The starting design was a 120-residue nanobody set against an ABM domain-containing protein from Actinomycetes. Every structure and binding outcome described here was computed, and none was measured.

Target sequence: MFALVVRFDLQDAAKAEGFDRLVAETVAGITRHEPGTLVYATHTVEGEPLARVFYEVYRDRSAFEEHERQPHTKHFLSERDNYVSSARVEFLTPTAAKGLPADG

Starting nanobody: QVQLQESGGGLVQPGGSLRLSCAASGSITNIYAMGWYRQTPGNQRELVATIFFTGTRAYADSLKGRFTISRENAENTVYLQMNSLKPEDTAIYYCKYETMEWTEDNGKYWGQGTQVTVSS

Predicted complex (target, then binder):
Amino acid sequence: MFALVVRFDLQDAAKAEGFDRLVAETVAGITRHEPGTLVYATHTVEGEPLARVFYEVYRDRSAFEEHERQPHTKHFLSERDNYVSSARVEFLTPTAAKGLPADG
Amino acid sequence: QVQLQESGGGLVQPGGSLRLSCAASGSITNIYAMGWYRQTPGNQRELVATIFFTGTRAYADSLKGRFTISRENAENTVYLQMNSLKPEDTAIYYCKYETMEWTEDNGKYWGQGTQVTVSS
Repeated sequence: MFALVVRFDLQDAAKAEGFDRLVAETVAGITRHEPGTLVYATHTVEGEPLARVFYEVYRDRSAFEEHERQPHTKHFLSERDNYVSSARVEFLTPTAAKGLPADG
Repeated sequence: QVQLQESGGGLVQPGGSLRLSCAASGSITNIYAMGWYRQTPGNQRELVATIFFTGTRAYADSLKGRFTISRENAENTVYLQMNSLKPEDTAIYYCKYETMEWTEDNGKYWGQGTQVTVSS
């Protein structure tokens, strides 16, 4: 499996609403077109109204690369900077899990 | 501070080719993506091509395989090979580097731009 977490900080409340709409469109595209994307979960953060955390799990690196090539992903990346003031990406290797298709 | 410099722009006839290059003047660690954007007067910059740290390449749909992005393995140089150029490709082309962690003040770097003009 190939996994990552992304933290976004948004510019202000109005931009956060715009970002959430952009994300909803992106997730719809993922759901429709990406059988190799096993988890794509977006989150608000308690006590931090301008923060969002994404948890992403792909079957393998090839599935992640397919996600990166999708039109909805390219659109998200082209529009994201209108809403986001900072971002941090951390790539993960799952070691133990419940709820993922395969262990380890 | 890191500075990006594009080169390889110019005037070319329709059907011609150009190769753009972008070099960084300083050390950049933890690069997430390097890419090319273009801008015509009165419009926002649009994505042309991106190469991610994984080596994955992504292109705007409108290019239909005419452009190829690549990077030099040794350092901070990214290239855009542009073939079968059309008048609609006329624009200022900008390179952009993005790190895995960025803020409004650091981690996103833009070049100054290079003009590409496709005209007979």

Numbering runs sequentially along each chain and follows no antibody scheme. The binder's CDR3 lay along a target strand, with Met100, Trp102 and Glu104 forming backbone hydrogen bonds to the target's Val89, Ala87 and Ser85. CDR2 rested against helices, and the binder's Tyr32, Phe53 and Met100 gathered around target Phe91. This design was the first reference, and each reference stood until a design was predicted to beat it.

## Design 1: F52L+Y59F+K108L

The binder's Phe52 had leaned on target Glu68 and Leu77, Tyr59 had a backbone hydrogen bond to target Lys74, and Lys108 paired with target Asp81. With these mutations, the nanobody was predicted to bind less readily. It could not be placed reliably, and no single mutation could be blamed.

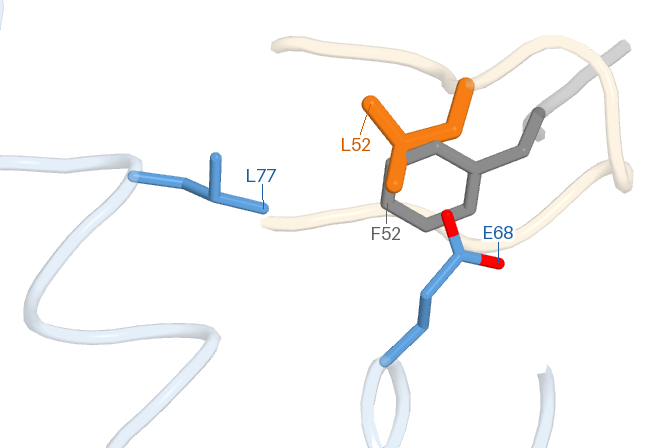
F52L beside target Glu68 and Leu77, with the old side chain gray, the new one orange and target residues blue. Each close-up shows one of several predicted models, with close polar atoms joined by dashes; the discussion ignores those that don't recur across predictions.

## Design 2: E104K

The binder's Glu104 had held target Ser85 backbone to backbone. The E104K variant was about equal to the reference in predicted binding. Lysine kept that bond, and binder Thr56 gained contact with target Arg69. The charge reversal was probably tolerated because the bond needed no particular side chain.

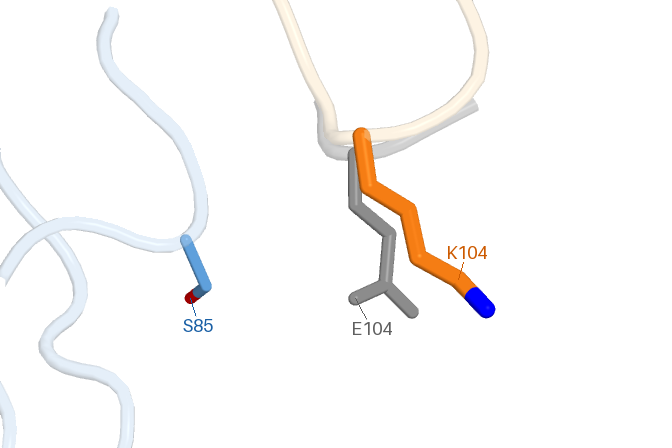
E104K beside target Ser85.

## Design 3: F52R+E101D+K108H

These mutations replaced the binder's Phe52, over target Glu68 and Leu77, and its Glu101 and Lys108, salt-bridged to target Arg88 and Asp81. The model indicated impaired binding. No dependable arrangement emerged, although burying arginine near a leucine or disturbing either salt bridge could have contributed.

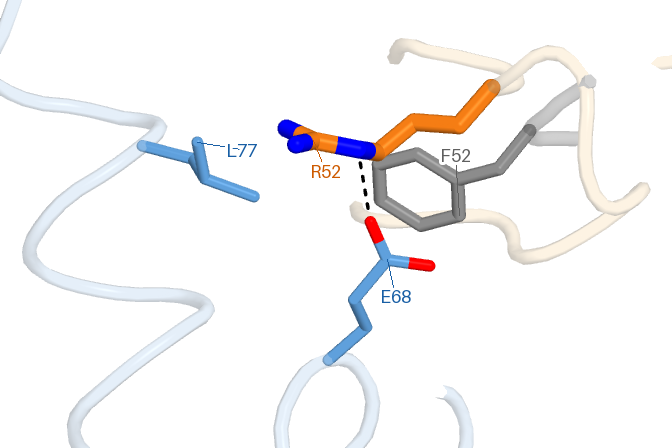
F52R with target Glu68 and Leu77.

## Design 4: T56S

The binder's Thr56 had rested against target Glu65. The predicted effect of T56S was weaker binding. Serine keeps the hydroxyl but lacks a methyl group, which may have supported packing or loop shape; the complex was too uncertain to tell.

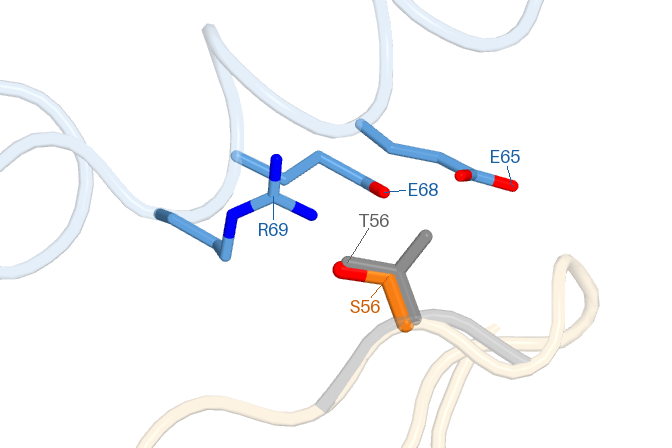
T56S near target Glu65, Glu68 and Arg69.

## Design 5: F53V+W102Q

The binder's Phe53 had met target Phe91, while its Trp102 covered target Val84 through Ala87. Per the model, F53V+W102Q probably lowered affinity. No trustworthy placement was found. Removing two aromatic side chains plausibly cost buried surface, though their effects could not be separated.

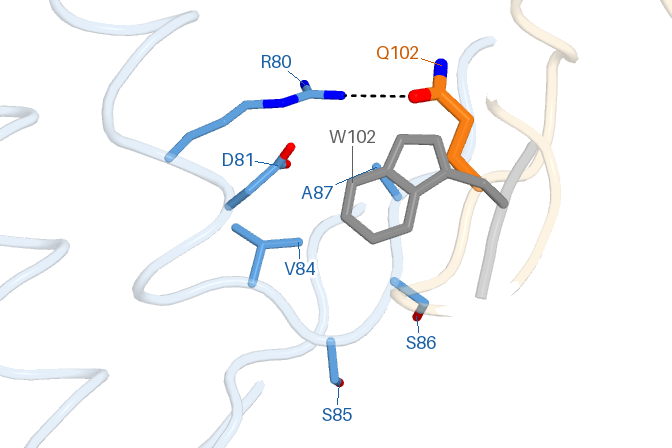
W102Q with target Arg80, Asp81 and Val84 through Ala87.

## Design 6: A33M

Ala33, in the binder's CDR1, had made no consistent contact with the target. The computed outcome of A33M was an improvement in binding. Methionine reached target Leu77, which binder Phe52 also touched, so its longer, flexible side chain probably extended a hydrophobic patch beyond alanine's reach. This design became the reference.

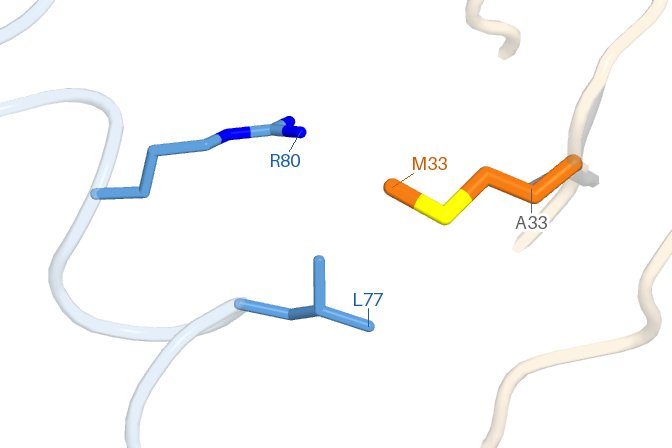
A33M with target Leu77 and Arg80.

## Design 7: T99L

Thr99, in the binder's CDR3, had no regular partner on the target. Carrying T99L, the nanobody was predicted to bind much as before. Leucine found no partner either. Binder Glu101 lost its salt bridge to target Arg88, and binder Glu104 its packing against target Ser85, at no evident cost.

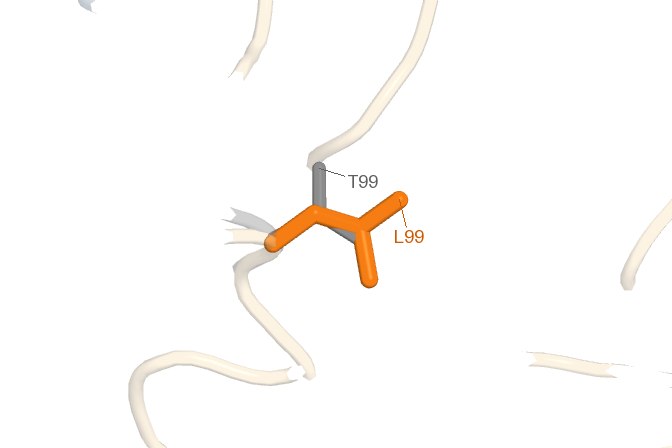
T99L, with no target residue near enough to draw.

## Design 8: R57K+E104N

The binder's Arg57 had grazed target Arg69, and its Glu104 both touched and hydrogen-bonded target Ser85. The R57K+E104N variant roughly matched the reference in modelled binding. Lysine stayed peripheral, while asparagine lost the packing but kept the backbone bond, again suggesting that this side chain mattered little.

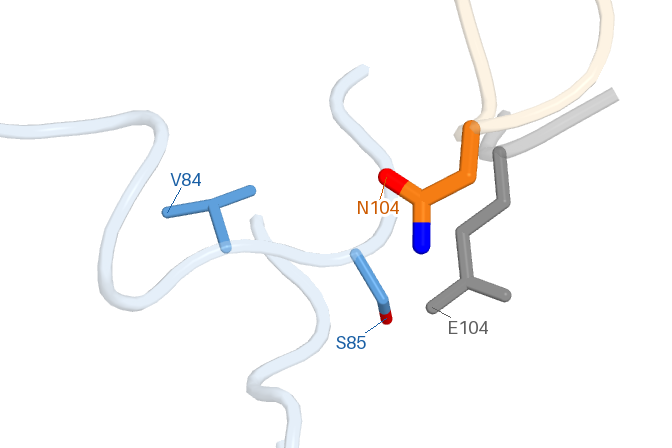
E104N beside target Val84 and Ser85.

## Design 9: A58P

The binder's Ala58 had sat against target Lys74. The expected effect of A58P was neither stronger nor weaker binding. Proline kept that contact, binder Thr54 gained one with target Glu68, and binder Glu104 stopped pressing against target Ser85. These small shifts apparently amounted to little.

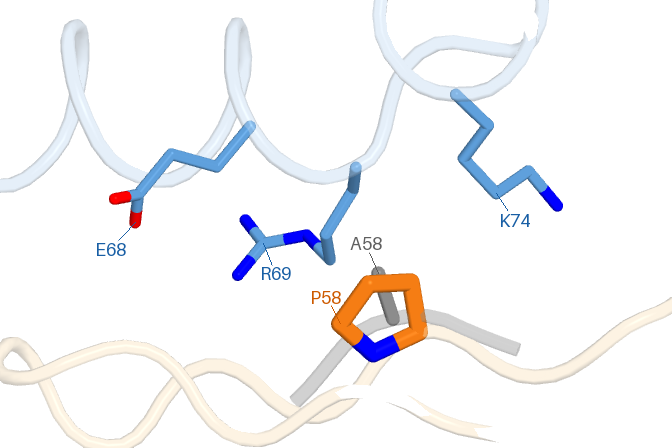
A58P near target Glu68, Arg69 and Lys74.

## Design 10: F52V

Here the binder's Phe52, which spanned target Glu68 and Leu77, was changed alone. Per the model, F52V probably reduced affinity. Valine only brushed Glu68 and no longer reached Leu77, suggesting that a short, branched side chain could not fill the ring's space.

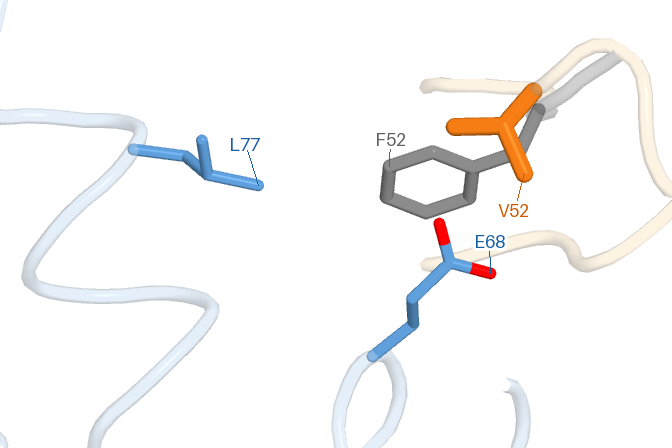
F52V with target Glu68 and Leu77.

## Design 11: Y32F+A58L

The binder's Tyr32 had lain against target Phe91, and its Ala58 against target Lys74. The modelled outcome of Y32F+A58L was better engagement of the target. Leu58 contacted target Arg69 as well as Lys74, binder Thr54 met target Glu68, and Phe32 only skimmed target Phe91.

Arginine and lysine have long hydrocarbon stems that leucine can lie against, which may explain the gain, but neither mutation was tried alone. Both joined A33M in the new reference.

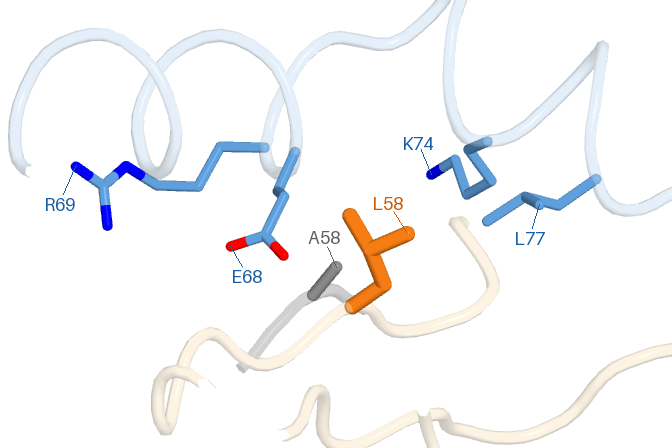
A58L with target Glu68, Arg69, Lys74 and Leu77.

## Design 12: R57E+M100R

The binder's Arg57 now had no stable target contact, while its Met100 bonded to the backbone of target Val89 and leaned on target Phe91. With R57E+M100R, the nanobody was expected to bind about as readily as before. Glu57 stayed uninvolved, Arg100 kept both of methionine's contacts, and binder Phe32 settled against target Phe91. Arginine's stem probably stood in for methionine.

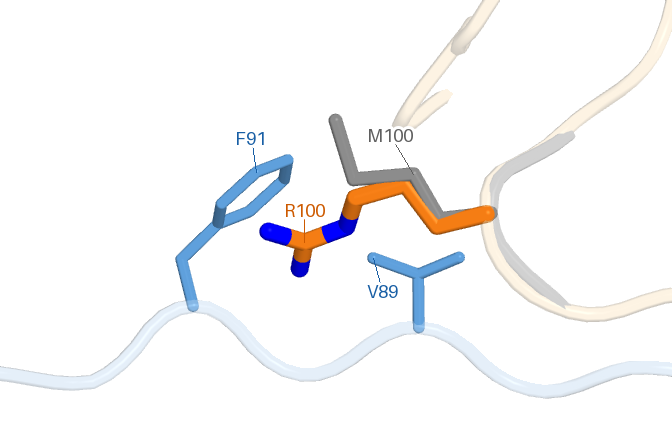
M100R with target Val89 and Phe91.

## Design 13: M100R+N106G

The binder's Met100, still engaging target Val89 and Phe91 in the reference, was mutated along with Asn106, which had no lasting target contact. The model indicated greatly impaired binding.

Arg100 stayed against target Phe91 but lost the Val89 bond, and Gly106 bonded to the backbone of target Ala87. Binder Glu101 let go of target Arg88, while binder Trp102 traded target Val84 for Arg88. The binder's Phe32 and Leu47 gained contacts with target Phe91 and Ser78, respectively. Glycine's flexibility may have let CDR3 slip along the strand in this sequence context.

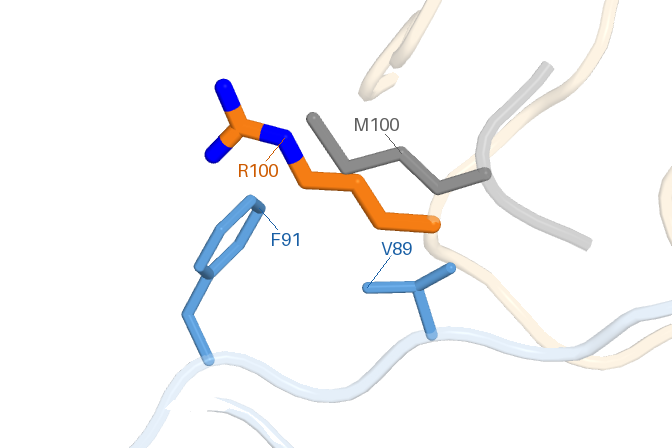
M100R beside target Val89 and Phe91.

## Design 14: L58N+E98Q+E104P

The binder's Leu58 had covered target Arg69 and Lys74, its Glu98 paired with target Arg80, and its Glu104 bonded to target Ser85. The predicted effect was much weaker binding. No reliable complex was available to show why. Leucine's nonpolar surface and a salt-bridging charge were removed together, and proline lacks a backbone hydrogen to donate, so any of these could have mattered.

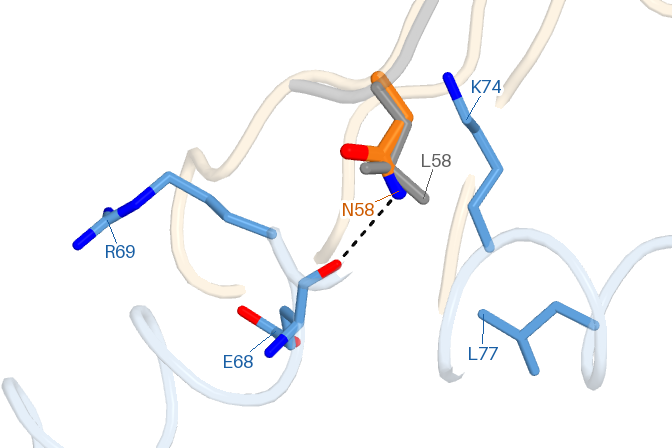
L58N with target Glu68, Arg69, Lys74 and Leu77.

## Design 15: K96N+M100R+N106G

The binder's Lys96 had formed a salt bridge with target Asp81 but also sat near the positive target Arg80. Its Met100 engaged target Val89 and Phe91, and its Asn106 had no consistent partner. Per the model, this combination probably boosted affinity.

Neither Asn96 nor Gly106 held a persistent contact, while Arg100 kept both the Val89 bond and the Phe91 packing. Binder Phe32 closed on target Phe91, binder Lys108 drew near the like-charged target Arg80, and binder Glu104 lost its bond to target Ser85.

Only K96N separated this design from Design 13, so it made the difference in that background. Relieving repulsion between binder Lys96 and target Arg80 may have helped CDR3 stay seated, though the contacts did not fully explain the reversal. All three mutations entered the reference.

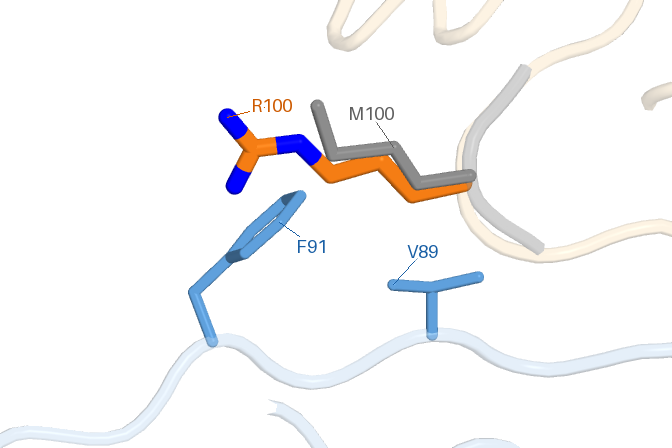
M100R near target Val89 and Phe91.

## Design 16: F52I+Y59K+R100N

The binder's Phe52 had bridged target Glu68 and Leu77, its Tyr59 bonded to target Lys74, and its Arg100 engaged target Val89 and Phe91. The computed outcome was a large loss of binding.

Ile52 retained only Glu68, Lys59 lost the bond and merely grazed target Arg69, and Asn100 kept the Val89 bond without reaching Phe91. Binder Met33 also left target Leu77. Reduced cover of both hydrophobic target residues was a plausible cause.

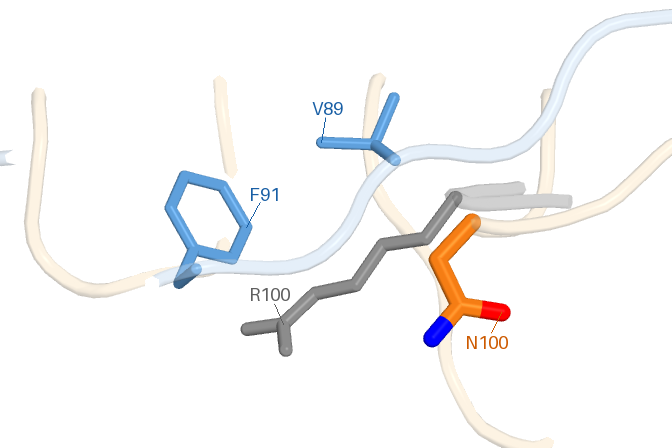
R100N with target Val89 and Phe91.

## Design 17: M33W+T54K

The binder's Met33 had touched target Leu77, while its Thr54 now nestled among target Phe64, Glu65 and Glu68, hydrogen-bonding to Glu68. With M33W+T54K, the nanobody was predicted to bind far less readily. Its position could not be resolved with confidence. Both replacements were bulkier and may have crowded snug sites.

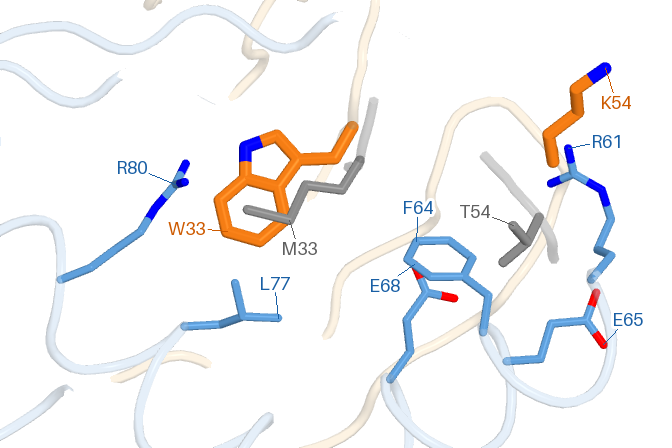
M33W+T54K with target Arg61, Phe64, Glu65, Glu68, Leu77 and Arg80.

## What the predictions favored

Design 15 was the best overall, carrying Y32F+A33M+A58L+K96N+M100R+N106G. It had a confidently modelled interface and far better predicted binding than the start.

Final sequence: QVQLQESGGGLVQPGGSLRLSCAASGSITNIFMMGWYRQTPGNQRELVATIFFTGTRLYADSLKGRFTISRENAENTVYLQMNSLKPEDTAIYYCNYETREWTEDGGKYWGQGTQVTVSS

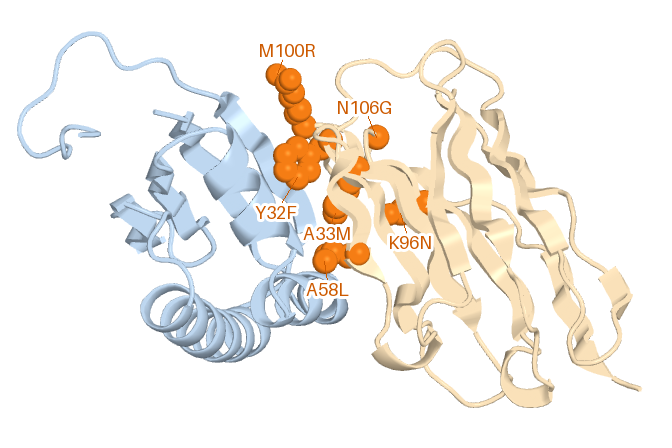
The whole final complex, with the target pale blue, the binder pale orange and side chains that differ from the start as orange spheres.

On the helical side, the predictions favored hydrophobic cover of target Leu77 by a flexible methionine at binder position 33 and an aromatic ring at 52. They also favored small threonines at 54 and 56, hydrogen-bonded to target Glu68, and, alongside Phe32, a leucine at 58 against target Arg69 and Lys74.

Along the strand, they favored backbone pairing through binder positions 100 and 102, a broad tryptophan at 102, and a long side chain at 100 joining the rings at 32 and 53 around target Phe91. The binder's Asp61, Glu98, Glu101 and Lys108 kept salt bridges to target Lys74, Arg80, Arg88 and Asp81, respectively, though none was tested alone. Binder positions 57, 99 and 104 tolerated some change without predicted gain.

The predictions argued against shrinking binder Phe52 or trimming Thr56, and against keeping Lys96 near target Arg80 when Arg100 and Gly106 were present. On weaker evidence from combined mutations, they also disfavored extra bulk at 33 and 54, loss of the aromatics at 53 and 102, and proline at 104.